The target is a pyridoxamine 5'-phosphate oxidase-like domain-containing protein from Lactobacillaceae.

Target sequence: MEQNGLEKVFDGANKLAYATSIDGIPNLRIVNFVWEKETPNIIYFASVRDSKGVQEFLSSEKIAFSTVPEEGNAHVASNNAVGIASKRTLAEMKDKFLADVPDFDKVLALIGDQLDVYEIHIQSTEADLGLGNGTKQVKF

Starting antibody Fv, numbered sequentially along each chain: VH: QVQLVQSGAEVKKPGASVKVSCKASGYIFIKYYINWVRQAPGQGLEWMGEIFPIDADTYYDEKFQGRVTMTRDTSISTAYMELSRLRSDDTAVYYCARFDIPRDGGEDYWGQGTTVTVSS VL: DIQMTQSPSFLSASVGDRVTITCRASQSVDNQLAWYQQKPEKAPKRLIYKASNLDSGVPSRFSGSGSGTEFTLTISSLQPEDFATYYCQQYKSNPNTFGQGTKLEIK

Backbone model:
Amino acid sequence: MEQNGLEKVFDGANKLAYATSIDGIPNLRIVNFVWEKETPNIIYFASVRDSKGVQEFLSSEKIAFSTVPEEGNAHVASNNAVGIASKRTLAEMKDKFLADVPDFDKVLALIGDQLDVYEIHIQSTEADLGLGNGTKQVKF
Amino acid sequence: QVQLVQSGAEVKKPGASVKVSCKASGYIFIKYYINWVRQAPGQGLEWMGEIFPIDADTYYDEKFQGRVTMTRDTSISTAYMELSRLRSDDTAVYYCARFDIPRDGGEDYWGQGTTVTVSS
Amino acid sequence: DIQMTQSPSFLSASVGDRVTITCRASQSVDNQLAWYQQKPEKAPKRLIYKASNLDSGVPSRFSGSGSGTEFTLTISSLQPEDFATYYCQQYKSNPNTFGQGTKLEIK
Repeated sequence: MEQNGLEKVFDGANKLAYATSIDGIPNLRIVNFVWEKETPNIIYFASVRDSKGVQEFLSSEKIAFSTVPEEGNAHVASNNAVGIASKRTLAEMKDKFLADVPDFDKVLALIGDQLDVYEIHIQSTEADLGLGNGTKQVKF
Repeated sequence: QVQLVQSGAEVKKPGASVKVSCKASGYIFIKYYINWVRQAPGQGLEWMGEIFPIDADTYYDEKFQGRVTMTRDTSISTAYMELSRLRSDDTAVYYCARFDIPRDGGEDYWGQGTTVTVSS
Repeated sequence: DIQMTQSPSFLSASVGDRVTITCRASQSVDNQLAWYQQKPEKAPKRLIYKASNLDSGVPSRFSGSGSGTEFTLTISSLQPEDFATYYCQQYKSNPNTFGQGTKLEIK
């Protein structure tokens, strides 16, 4: 139930919004993400290395995020996550991004050599299962 | 400025244990792996394992299986490596290191090393 | 485990020489290879990451090349401060592994 419910909610979205806080100043960014059920506490995204968004992501002690469902209100959200640069390379994850992220082939063609992979490590989360199914607390 | 400062030299007898500390400063400790590398006198570098401080997840080289434990205390930004059932061939300098994952033009960071001598 | 084999293990050279050290991986590490320099009684210092990118402050006489399983470190004109031991390291997968080292001595 818990893992299967998470998989369905993640599969209902290919974007998330993440928020950072640096000296009390919030920033918000929207990225396409990929998620693998084998590591349910980790969300991956690709972004331009050394961009302002990446600098915010890496410098914030904690991040918040919510997936953005394509339909309905089912989502995974947390205010207890940590952002890091991934040990995995874009080359290693390319097929997953191509499969899950619309138009990623065009992104690769234009700026692929500027992209690195980043990870959101979820410490705890609240999953809204949608349509009156309530919310669940998940700890990792 | 990033710094990794290790505990001082140790002299141990075979069969004992040693616990080396590595205090980090100048960065957000929980966001970076800490690696442990040792070097016996006149020998090359030997990777022992790593710890991810946010959740204490570890990976140990099989050579040290059952003898090494890597831990951390996030409240004082300190990583630890404990090696048990010491043998004379565990005599080495033990380093903690932060190998930055790919950043343009970044630097690696190493502790100063801790000499552990195991002798009868 | 990915084994890293350096050659040569020992190299004698003169100031001004061009030196090439090679590192071979037992399976592909893509470009996830670093080169380190270590002087006596000092911690190692990384020179190169991602096979060919120089770390900050590393002199341009150092260069790295290769991908997959074959990698080289080249020092184009040796300086007195370059006499040291050099290690390659793969960091694509755990366990991370180092080559056995190449000691570079003055002839």

All structures and binding outcomes here are computed predictions, not laboratory measurements.

What does changing K to M at heavy-chain position 31, in CDR-H1, do?

Prediction: A large predicted loss against the starting design, which remains the template. Heavy-chain K31 hydrogen-bonds to the backbone of target F57, L58, S60 and G83 and rests against L58 and V82. Methionine has a similar reach but no amine to donate those bonds, which may be why no reliable complex emerges.

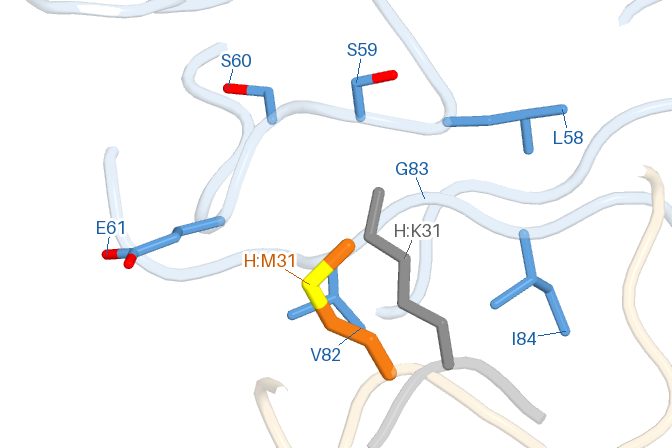
K to M at heavy-chain position 31 near target L58, S60 and G83, with the old side chain gray, the new one orange and target residues blue. The close-ups each come from a single predicted structure, whose polar contacts are dashed; the discussion ignores those that don't recur across predictions.

How does K to W at heavy-chain position 31 fare?

Prediction: The predicted effect is strongly negative, and the candidate cannot be placed with confidence. Tryptophan has a donor, but its rigid, neutral ring probably cannot reproduce lysine's bonds to the target backbone.

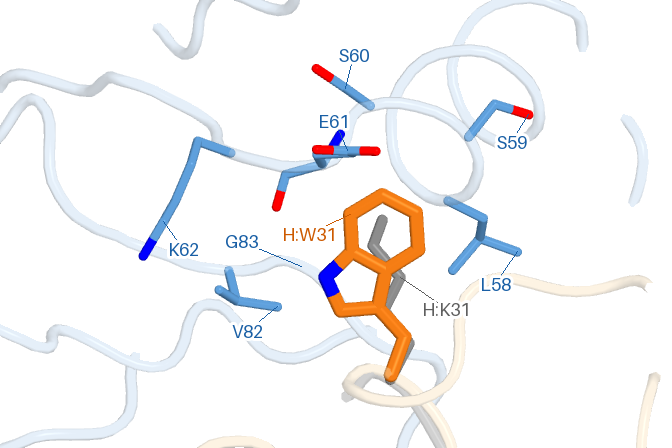
K to W at heavy-chain position 31, overlaid on the template's pose near target L58, S60 and G83.

What about P to L at heavy-chain position 102, with K to S at light-chain position 50?

Prediction: The pair is predicted to be damaging. Heavy-chain P102, in CDR-H3, only grazes target D116, while light-chain K50, in CDR-L2, forms a salt bridge with it despite lying near the positive target R49. The candidate's placement is uncertain. Losing the bridge or the proline's rigidity could be responsible.

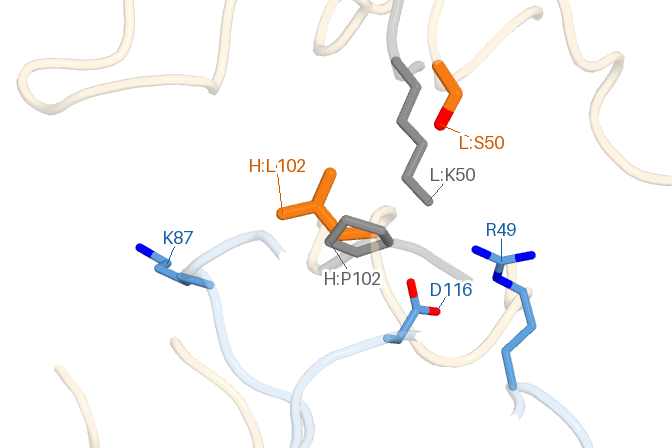
P to L at heavy-chain position 102 and K to S at light-chain position 50, with target R49, K87 and D116.

What happens with K to H at position 31 and Y to D at position 33, both in heavy-chain CDR-H1?

Prediction: A large predicted loss, with no dependable binding mode. The candidate gives up both the lysine that bonds to the target backbone and the ring lying against target K87. Earlier candidates suggest that losing the lysine would suffice, but these changes are not separated here.

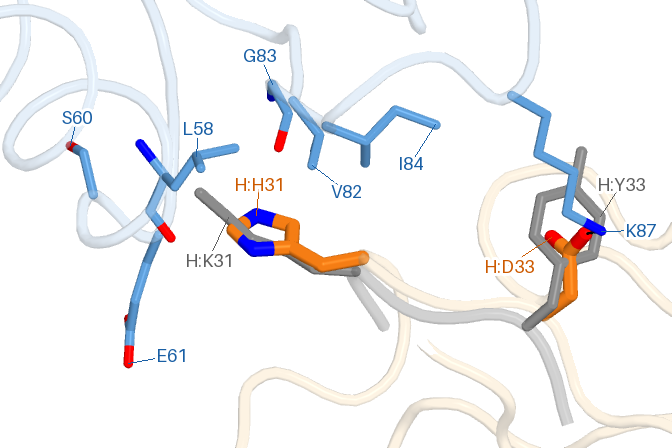
K to H at heavy-chain position 31 and Y to D at 33, with target S60, G83 and K87.

Does I to V at heavy-chain position 101, in CDR-H3, matter?

Prediction: It is predicted to be tolerated, and the template stays. Neither side chain touches the target consistently, so trimming a carbon plausibly costs little, although heavy-chain I54 loses contact with target Q123.

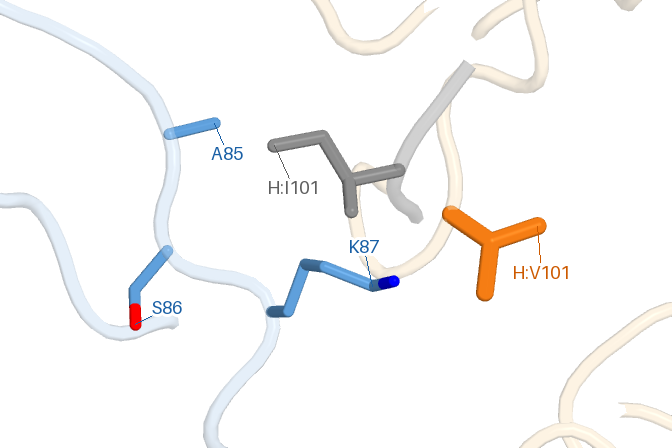
I to V at heavy-chain position 101, with target A85, S86 and K87.

What is the effect of I to W at heavy-chain position 28, in CDR-H1?

Prediction: The predicted effect is neutral, so the change is not kept. Isoleucine lies against target S59 and E61, whereas tryptophan meets only E61. There seems to be room for a ring but no reward for it.

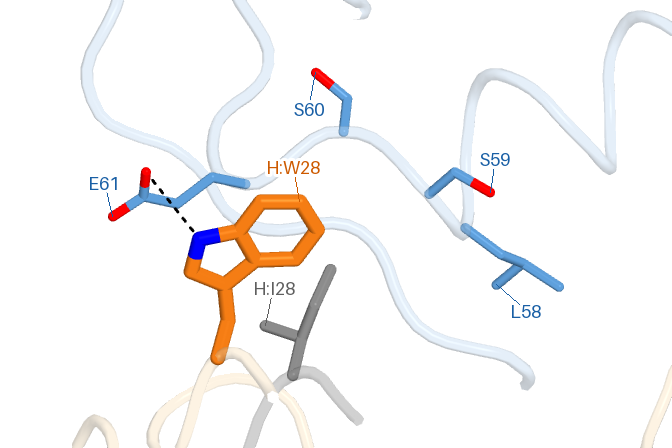
I to W at heavy-chain position 28, with target S59 and E61.

What follows from K to T at heavy-chain position 31?

Prediction: It is predicted to be severely damaging, and the antibody's placement becomes unreliable. Threonine can hydrogen-bond, but it is uncharged and probably too short to reach the target backbone that lysine engages.

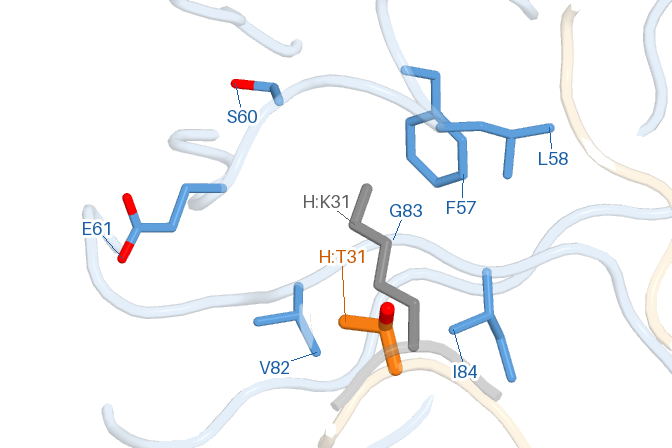
K to T at heavy-chain position 31, with target F57, L58, S60 and G83.

How does I to Y at heavy-chain position 28 compare with the template?

Prediction: No predicted gain or loss, and isoleucine stays. Like tryptophan, tyrosine keeps the contact with target E61 and drops S59. Elsewhere, heavy-chain R103 gains a hydrogen bond to the backbone of target S86, while heavy-chain K31 stops leaning on target L58. These shifts may offset one another.

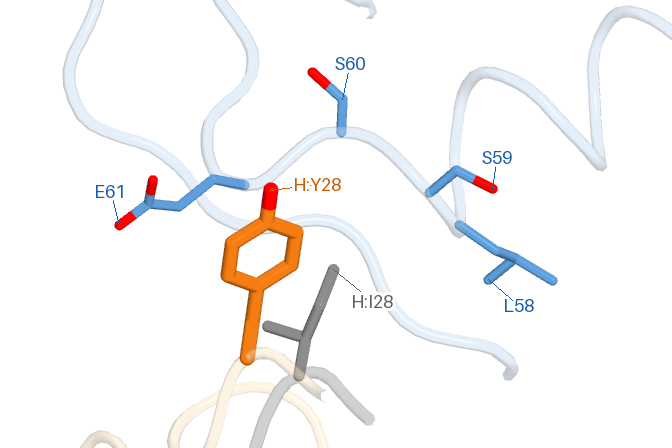
I to Y at heavy-chain position 28, with target S59 and E61.

And Y to W at heavy-chain position 33?

Prediction: This is predicted to be tolerated, without displacing the template. Both rings sit against target K87, suggesting that either can cover the hydrocarbon part of that lysine.

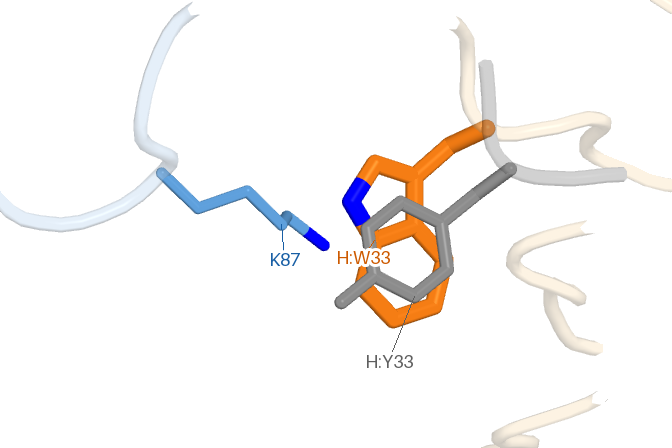
Y to W at heavy-chain position 33, with target K87.

What comes of I to V at heavy-chain position 54 together with D to L at heavy-chain position 104?

Prediction: A predicted gain, and this candidate becomes the template. In CDR-H2, valine retains isoleucine's contacts with target V82 and Q123. In CDR-H3, the aspartate sits near the like-charged target D50, whereas leucine rests against target D116. Heavy-chain K31 loses touch with target V82. Relief of charge repulsion is a plausible cause, though neither change is tested alone.

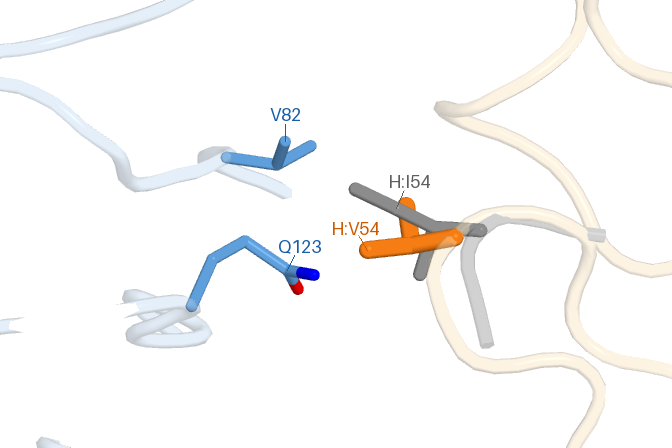
I to V at heavy-chain position 54, with target V82 and Q123.

On this template, what does Y to A at heavy-chain position 33 do?

Prediction: The predicted effect is neutral, and tyrosine is retained. Alanine loses the contact with target K87, and heavy-chain E50 loses its salt bridge to that residue. Neighbours appear to compensate: heavy-chain D55 takes over the bridge, heavy-chain F52 trades target I84 and H121 for K87, and heavy-chain V54 reaches target H121.

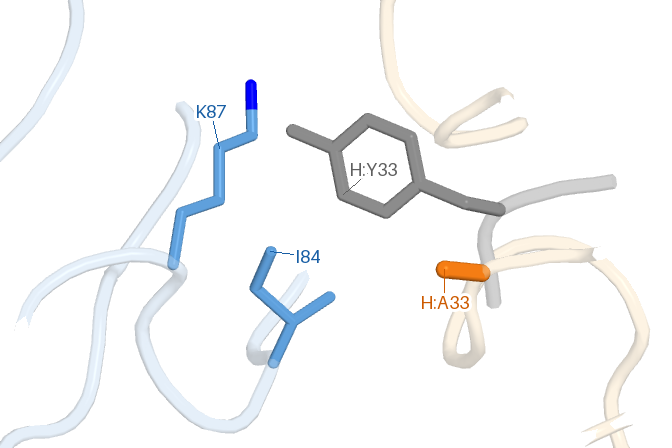
Y to A at heavy-chain position 33, with target I84 and K87.

What about Y to D at heavy-chain position 33 combined with I to V at heavy-chain position 101?

Prediction: The predicted effect is negative. In the template, both original residues touch target K87, while the candidate has no trustworthy placement. Aspartate might seem a natural partner for lysine, but it could repel heavy-chain E50, or shrinking both side chains could leave too little support. The result cannot be assigned to either change.

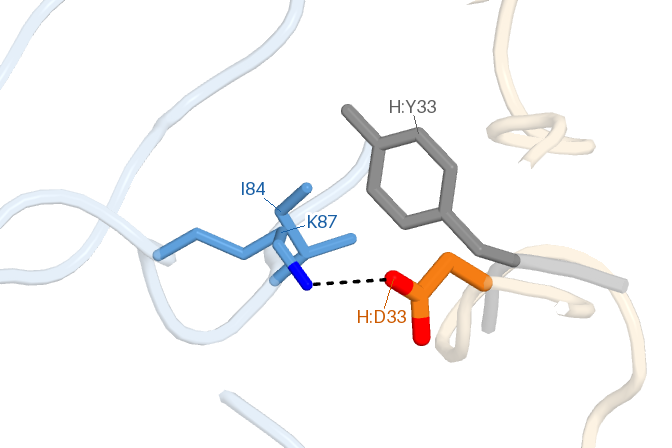
Y to D at heavy-chain position 33, with target I84 and K87.

How does K to Y at heavy-chain position 31 fare?

Prediction: A large predicted loss, with no convincing complex. Tyrosine's hydroxyl appears to be no substitute for a charged amine on a flexible stalk, which can bond to several target backbone carbonyls at once.

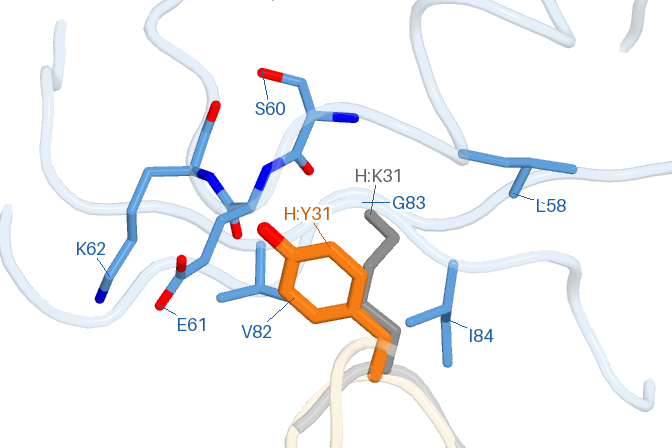
K to Y at heavy-chain position 31, overlaid on the template's pose near target L58, S60 and G83.

What is the effect of R to N at heavy-chain position 103, in CDR-H3?

Prediction: It is predicted to be tolerated, and the template is unchanged. Arginine hydrogen-bonds to the backbone of target S86 and R88, touches T89 and forms a salt bridge with D116. Asparagine merely rests against D116. New contacts may make up the difference: light-chain K50 pairs with target D116, light-chain Q32 meets target T89, and heavy-chain L104 meets target L58.

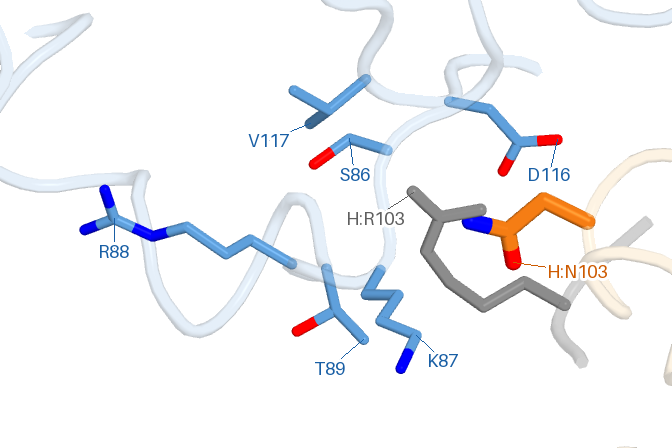
R to N at heavy-chain position 103, with target S86, R88, T89 and D116.

What happens with F to L at heavy-chain position 52, in CDR-H2?

Prediction: The change is predicted to be advantageous and joins the template. Phenylalanine contacts target I84 and H121, and leucine keeps only I84. Heavy-chain K31 now nestles against target V82 and I84 instead of L58, while heavy-chain V54 exchanges target Q123 for H121. The smaller hydrophobic residue may let its neighbours settle against these target strands.

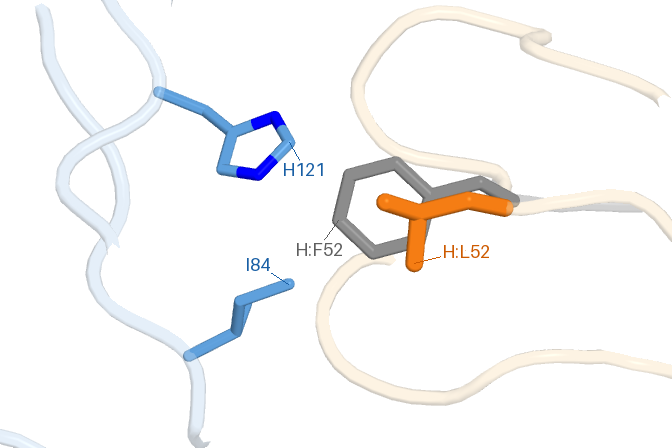
F to L at heavy-chain position 52, with target I84 and H121.

Does N to Y at light-chain position 96, in CDR-L3, matter?

Prediction: The predicted effect is neutral, so asparagine stays. It has no consistent target contact, whereas tyrosine both lies against target K87 and hydrogen-bonds to it. Heavy-chain K31 again leans on target L58, and heavy-chain P102 replaces I101 against target A85. Extra contacts need not bring a predicted gain.

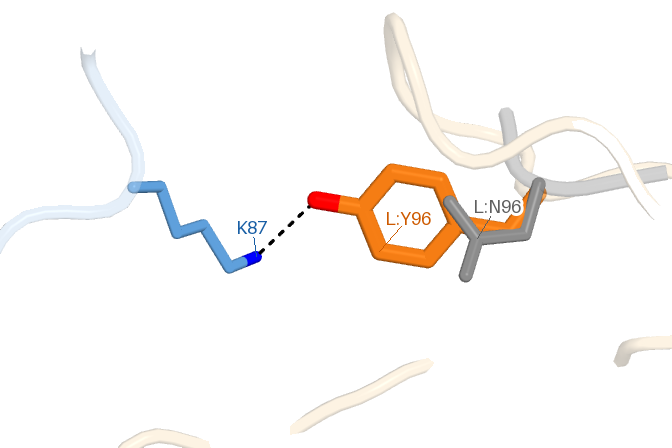
N to Y at light-chain position 96, with target K87.

What does E to F at heavy-chain position 107, in CDR-H3, do?

Prediction: The predicted effect is positive, and the change is kept. Neither residue steadily touches the target, so direct contacts do not explain it. Heavy-chain V54 gains contact with target Q123, and heavy-chain F99 with target K87, while heavy-chain K31 and R103 lose hydrogen bonds to the backbone of target F57 and S86, respectively. An indirect effect of loop shape or charge is possible.

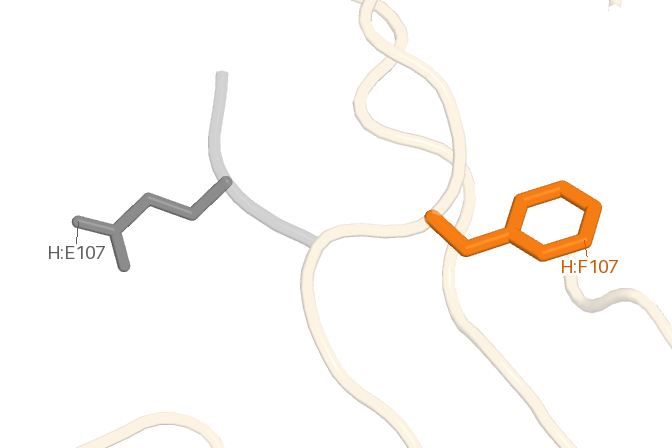
E to F at heavy-chain position 107, with the previous template overlaid on the new pose and no target residue near enough to draw.

This candidate is the best overall, with a confidently modelled interface and a large predicted gain over the start. Its changes are all at heavy-chain positions: F to L at 52, I to V at 54, D to L at 104 and E to F at 107.

Final sequence: VH: QVQLVQSGAEVKKPGASVKVSCKASGYIFIKYYINWVRQAPGQGLEWMGEILPVDADTYYDEKFQGRVTMTRDTSISTAYMELSRLRSDDTAVYYCARFDIPRLGGFDYWGQGTTVTVSS VL: DIQMTQSPSFLSASVGDRVTITCRASQSVDNQLAWYQQKPEKAPKRLIYKASNLDSGVPSRFSGSGSGTEFTLTISSLQPEDFATYYCQQYKSNPNTFGQGTKLEIK

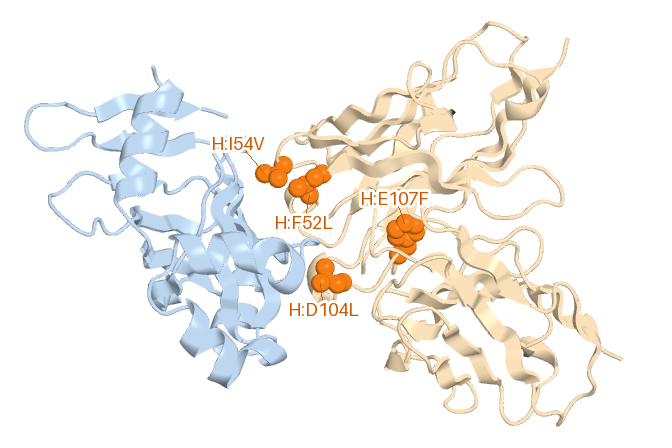
The final complex, with the target pale blue, the antibody pale orange and side chains that differ from the start as orange spheres.

Above all, the predictions favor lysine at heavy-chain position 31, bonding to the backbone of target L58, S60 and G83. They also favor an acid and nonpolar surfaces around target K87: heavy-chain E50 supplies the salt bridge, and Y33, F99 and I101 the cover. In heavy-chain CDR-H2, modest aliphatic residues suit positions 52 and 54, with V54 against target V82, H121 and Q123, while the neighbouring D55 hydrogen-bonds to target N41 and H121.

In heavy-chain CDR-H3, hydrophobic residues are favored over acids at 107 and possibly 104, which changes only alongside 54. Heavy-chain positions 28, 33 and 103 and light-chain position 96 allow some variety. The predictions argue against replacing heavy-chain K31, combining heavy-chain D33 with V101, or combining heavy-chain L102 with light-chain S50.